Engineer: What kind of surface does the binder cover on this ArsR-family transcriptional regulator from Actinomycetes? Here are the sequences.

Target: MTQDLDVRLLGVDELTSPADRARLLAPQLKALGDPNRLHLVLLLAEGPATVRELTDASGMGQTLVSHHLAPLREEGLVAVTPRGRSNVYALCCEALAGPVKTLATLAALTPEGADACCR

Starting binder, a 66-residue minibinder: SAFAEALYTLLSTVAEGLEIKKALDNGEPVDEETIRKVNEALEKADDAFDKALDEEIRRRREAANQ

Predicted structure:
């Protein structure tokens, strides 16, 4: 299976079956499903930052920040660019749209959604 | 930033919607006005996020071209 860059840019649910959407999105949602990682995502939504800047803003230790940035980078949700002797991390906003928009759809309390939920 | 605010608002509203779904699944009473307000907030947050995302993508592309 080839990696589909267009799926990441166009939104997942418009292009694939439910099974294919789950396969693509599950690792990204798992990466986002940690309080520390989500905290870092919200900080990076303000703008690019170094590990030191994230450490200062989050209150996490530098080793913990670096530990949590790795799964986010592995799943394509953040990118790293060298700046002198430091690395600058930035949120990949296009990549984030898929998992976030999928959660918004699932959270909707429409008649169709309510009928699909178990008791 | 506008993007960060839109992201936070959408995620917070998603979390509220999911909490209400859980309550409904458990048979807890949730009034229809609360359901309507949360659905309205989700729609607004989703639209605002789309607009903020497009603006942020454009801003980052312009910065990269400099």
């Amino acid at each position: 299976m080839t990696q589909d860059l267009d799926v990441r840019l166009l939104g997942v649910d418009e292009l694939t079956s439910p099974a294919d959407r789950a396969r693509l999105l599950a690792p990204q949602l798992k990466a986002l499903g940690d309080p520390n990682r989500l905290h870092l995502v919200l900080l990076l939504a303000e703008g690019p930052a170094t590990v030191r800047e994230l450490t200062d803003a989050s209150g996490m230790g530098q080793t913990l920040v670096s530990h949590h940035l790795a799964p986010l980078r592995e799943e394509g949700l953040v990118a790293v660019t060298p700046r002198g002797r430091s690395n600058v991390y930035a949120l990949c906003c296009e990549a984030l749209a898929g998992p976030v928009k999928t959660l918004a759809t699932l959270a909707a309390l429409t008649p169709e959604g309510a009928d699909a939920c178990c008791r | 930033s506008a993007f960060a605010e839109a992201l936070y608002t959408l995620l917070s509203t998603v979390a509220e919607g999911l909490e209400i779904k859980k309550a409904l699944d458990n048979g807890e009473p949730v009034d229809e006005e609360t359901i309507r307000k949360v659905n309205e907030a989700l729609e607004k947050a989703d639209d605002a996020f789309d607009k903020a995302l497009d603006e942020e993508i454009r801003r980052r592309r312009e910065a990269a071209n400099q």

Analyst: It is mostly helical, rich in leucine, valine and alanine, with a few charged side chains. All structures and binding outcomes here are computational estimates, and none has been measured.

Engineer: Is the variant with D50L and R61E expected to keep, gain or lose binding?

Analyst: It likely loses binding. In the binder's second helix, one acid becomes hydrophobic and one positive charge turns negative. Neither the start nor this variant docks reliably in the models, so contacts cannot explain the drop.

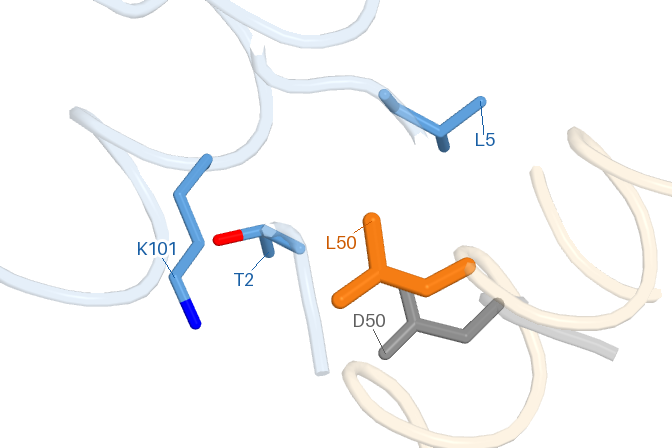
D50L with target Thr2, Leu5 and Lys101; close-ups show old side chains in gray, new ones in orange and target residues in blue. In every panel, a dashed line is a polar contact in that particular model; the description keeps to bonds found in a majority of the models.

Engineer: Where does A4M with L53M land relative to the best design so far?

Analyst: Below the starting design, by prediction. Each helix gains a long, flexible methionine, but the binder's placement remains uncertain.

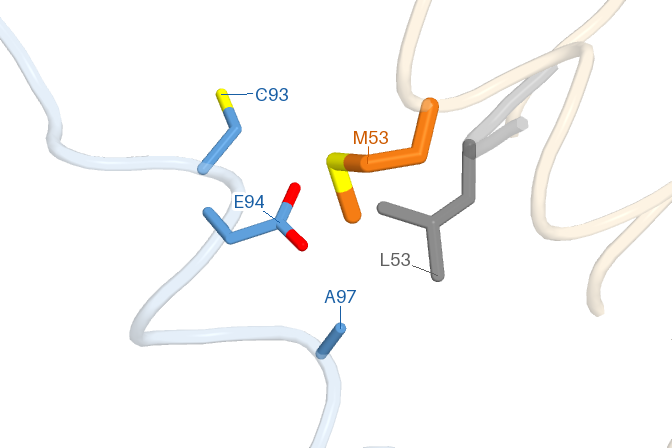
L53M with target Cys93, Glu94 and Ala97.

Engineer: What happens if I introduce L10F, E56N and R61I?

Analyst: Predicted binding decreases. The first helix gains an aromatic ring and the second loses two charges, with no dependable interface to show which matters.

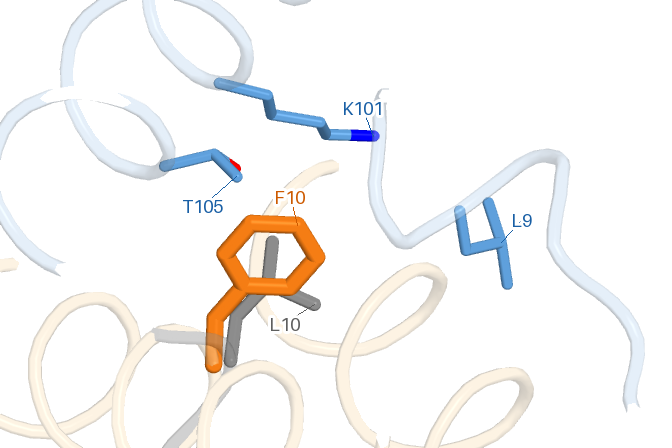
L10F with target Leu9, Lys101 and Thr105, the old binder overlaid on the new pose.

Engineer: Does L7V with E56F sacrifice binding strength?

Analyst: Yes, in the prediction. Valine in the first helix is shorter and less helix-friendly than leucine, while phenylalanine replaces an acid in the second. Without a settled pose, the cause is unclear.

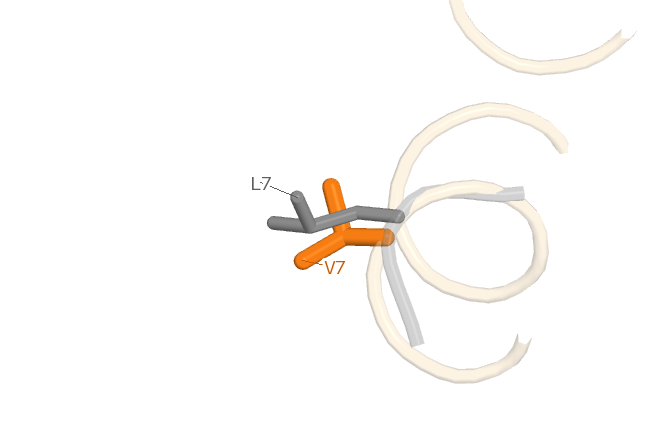
L7V, the old binder overlaid on the new pose, with no target residue close enough to draw.

Engineer: Does D47R strengthen or weaken the complex?

Analyst: It is predicted to do neither. The charge reverses in the second helix, but the arginine finds no lasting partner on the target. We keep the starting design.

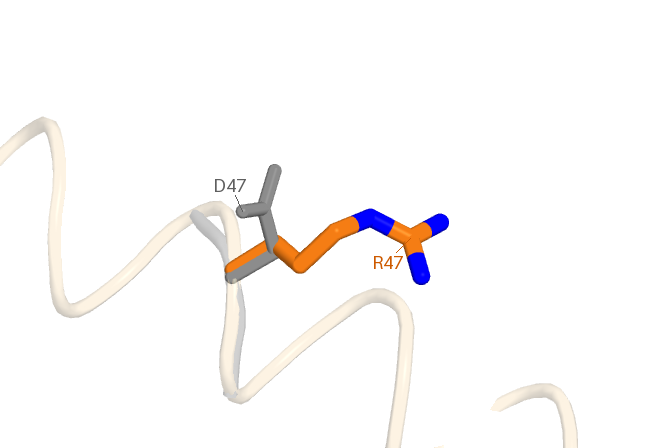
D47R, with no target residue close enough to draw.

Engineer: Estimate whether L7E with N39G improves, impairs or maintains binding.

Analyst: It likely impairs binding. A hydrophobic residue in the first helix becomes charged, and glycine may loosen the second. Docking is still too uncertain to test either explanation.

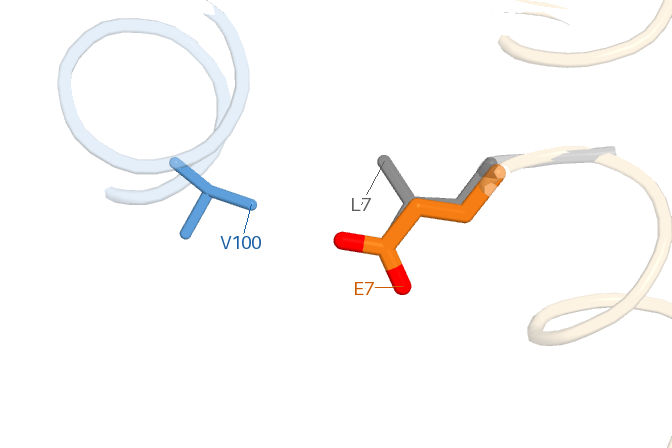
L7E with target Val100, the old binder overlaid on the new pose.

Engineer: Should F3Y with L18F keep, gain or lose binding?

Analyst: It likely gains a great deal, and becomes the best design so far. The binder now adopts a well-defined pose. Its Tyr3 rests against target Ala45, Leu91 and Cys93, and hydrogen-bonds to the Cys93 backbone. Its Phe18 lies against target Leu103, Leu106 and Ala107. The two rings plausibly anchor the first helix at separate hydrophobic patches, though their contributions cannot be separated.

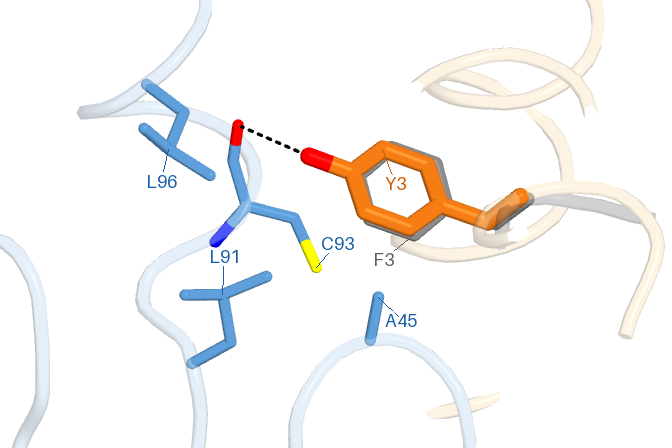
F3Y with target Ala45, Leu91, Cys93 and Leu96.

Engineer: Where does Y3H land against that design?

Analyst: Far below it in predicted binding. Tyrosine supplied packing and a hydrogen bond around target Cys93, and with histidine the pose becomes unreliable. A smaller, more polar ring probably covers that patch poorly.

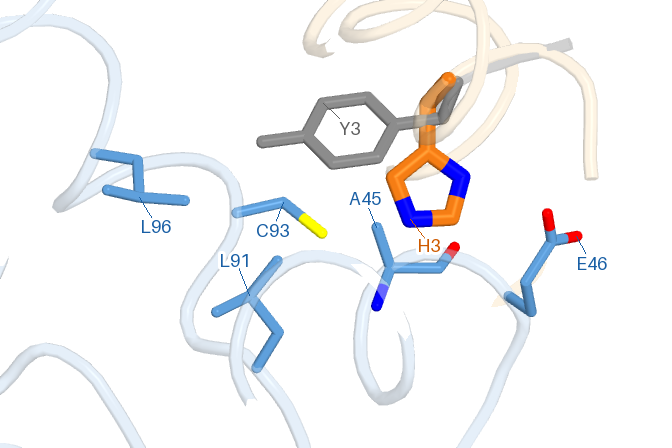
Y3H overlaid on the earlier pose, with target Ala45, Glu46, Leu91, Cys93 and Leu96.

Engineer: Suppose I introduce V38T. What happens to binding?

Analyst: Predicted binding falls sharply. Val38, in the binder's second helix, touches target Leu109, whereas the threonine variant has no clear docking position. Threonine is similar in shape but swaps a methyl for a hydroxyl, which may disturb hydrophobic packing with the target or within the binder.

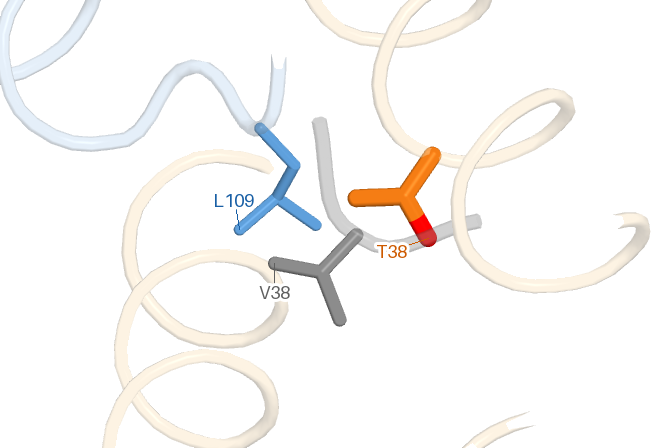
V38T with target Leu109.

Engineer: Does D25A sacrifice binding strength?

Analyst: No, predicted strength improves, and this becomes the best design so far. Neither residue at this first-helix position holds a contact with the target, so the gain seems indirect. Alanine may stabilize the helix, or removing the charge may help.

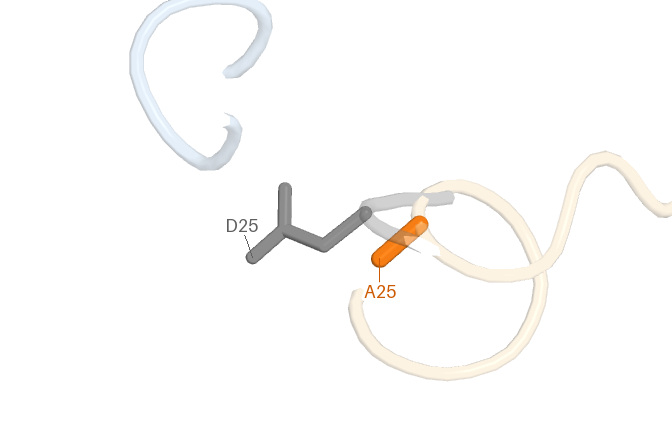
D25A, with no target residue close enough to draw.

Engineer: Do N39I, L53R and R60Y together strengthen or weaken the complex?

Analyst: They are predicted to weaken it severely. Three second-helix contacts are at stake: binder Asn39 packs against target Leu109 and hydrogen-bonds to its backbone, Leu53 touches target Cys93, and Arg60 bonds to the backbone of target Leu91. Isoleucine's side chain cannot hydrogen-bond, arginine brings charge to a nonpolar contact, and tyrosine has a different reach. Any could explain why the pose no longer holds.

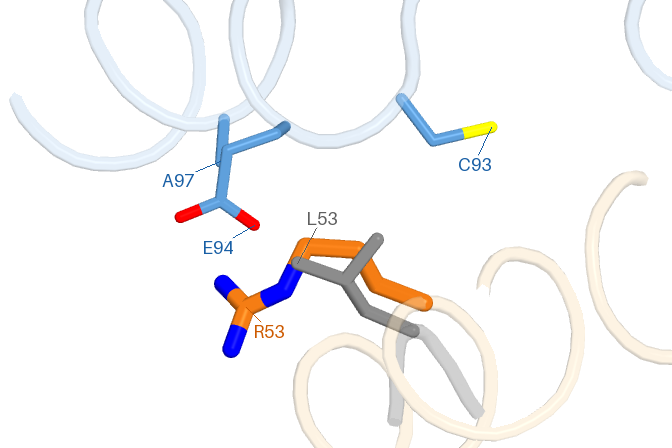
L53R with target Cys93, Glu94 and Ala97.

Engineer: What is your estimate for V14I: improved, impaired or maintained binding?

Analyst: Likely maintained. Both side chains sit in the first helix against target Leu103, Ala104 and Ala107, so there seems to be room for an extra methyl. Binder Asp46 also picks up contact with target Lys101, without a clear net benefit. Valine stays.

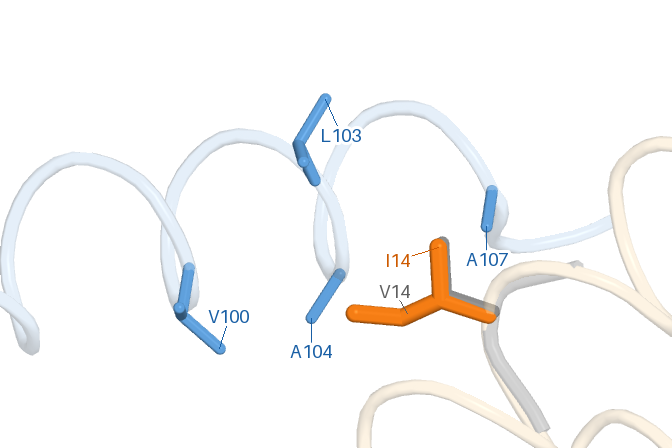
V14I with target Val100, Leu103, Ala104 and Ala107.

Engineer: Is the variant with L10K, F49W and R60E expected to keep, gain or lose binding?

Analyst: It likely loses heavily, and no reliable pose remains. Binder Leu10 covered target Val100, Phe49 lay against target Ala97 and Lys101, and Arg60 bonded to the target's Leu91 backbone. Lysine may bury a charge, tryptophan may crowd its site, and glutamate cannot donate that hydrogen bond. Their individual costs are unknown.

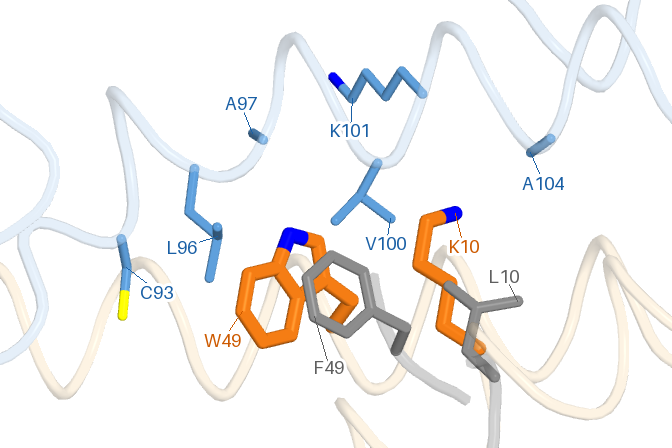
F49W and L10K with target Cys93, Leu96, Ala97, Val100, Lys101 and Ala104.

Engineer: Where does I20V with V38T land relative to the best design so far?

Analyst: Far below it, by prediction. Binder Ile20 and Val38 both touch target Leu109, one from each helix. Val20 keeps that contact, but Thr38 does not. Since V38T was costly alone, it is the likelier cause.

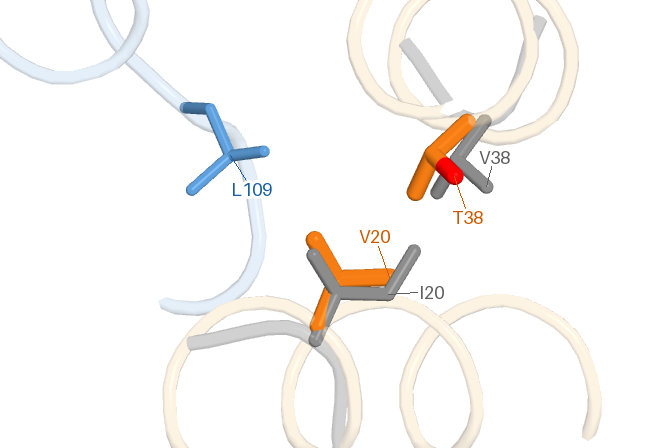
I20V and V38T with target Leu109, the old binder overlaid on the new pose.

Engineer: If I introduce D47R, D54P and I57V, what happens to binding?

Analyst: Predicted binding increases, and all three second-helix mutations carry forward. Binder positions 47 and 54 have no stable target contact before or after, and Val57 meets target Glu94 as isoleucine did. Elsewhere, binder Arg60 gains hydrogen bonds to the backbones of target Leu44 and Ala45. The binder also loses Tyr3's hydrogen bond, Val38's contact with target Leu109, and Glu56's with target Cys93. Proline may bend the helix and reposition Arg60, but no variant isolates it.

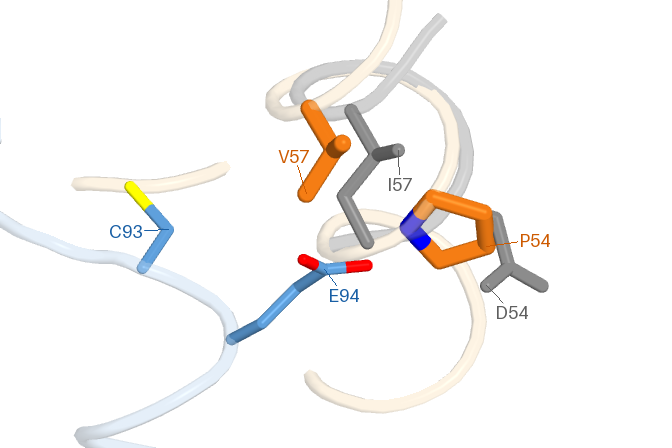
I57V and D54P with target Cys93 and Glu94.

Engineer: Does L53Y sacrifice binding strength?

Analyst: Yes, the predicted loss is large. Binder Leu53 sits against target Cys93, and with tyrosine the binder no longer docks convincingly. The site may suit only a compact hydrophobic side chain, which fits the losses in variants containing methionine or arginine here.

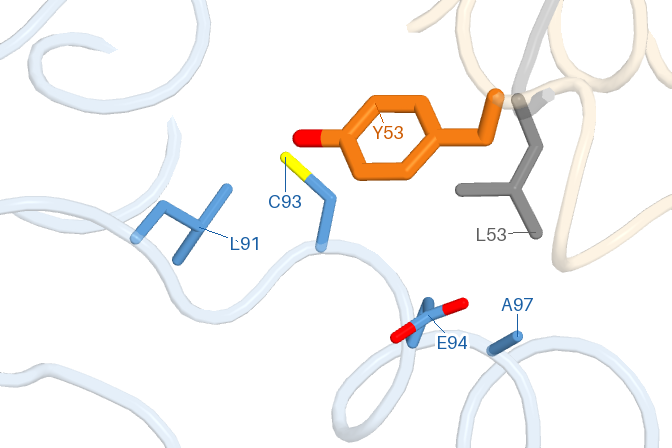
L53Y overlaid on the earlier pose, with target Leu91, Cys93, Glu94 and Ala97.

Engineer: Which design is best overall?

Analyst: The one carrying F3Y, L18F, D25A, D47R, D54P and I57V. It has a well-defined modelled interface and far better predicted binding than the start.

Final binder: SAYAEALYTLLSTVAEGFEIKKALANGEPVDEETIRKVNEALEKADRAFDKALPEEVRRRREAANQ

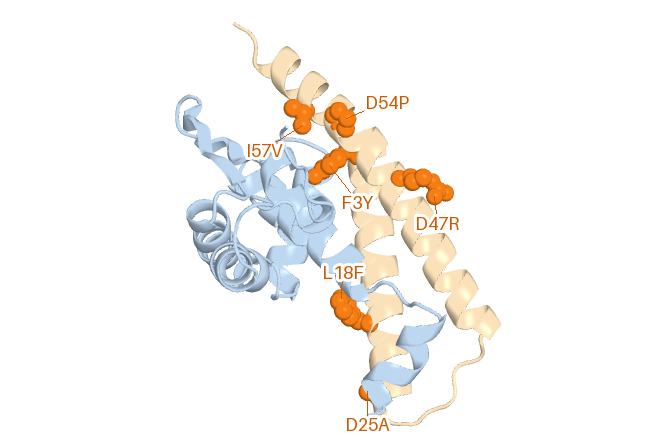
The final complex, with the target pale blue, the binder pale orange and side chains that differ from the start as orange spheres.

Engineer: So what does this target want from a binder?

Analyst: The predictions favor a hydrophobic first-helix face with two aromatic anchors: Tyr3 near target Ala45, Leu91 and Cys93, and Phe18 near target Leu103, Leu106 and Ala107. Between them, binder Leu7, Leu10 and Leu11 cover target Val100, and position 14 accepts valine or isoleucine. Binder Ile20 and Ile35 pack against target Leu109, while Lys21 and Asn39 hydrogen-bond to the backbone there or nearby.

On the binder's second helix, the best model places Phe49 against target Ala97 and Lys101, Asp46 and Asp50 in salt bridges with that lysine, Leu53 against target Cys93, and Arg60 where it can donate backbone hydrogen bonds. Many of these positions were never changed alone, so their requirements are inferred.

The clearest things to avoid in the binder are histidine at 3, tyrosine at 53 and threonine at 38, although the best design no longer has Val38 touching the target. Charges on the hydrophobic face also look risky. Away from the interface, the predictions favor alanine over aspartate at binder position 25.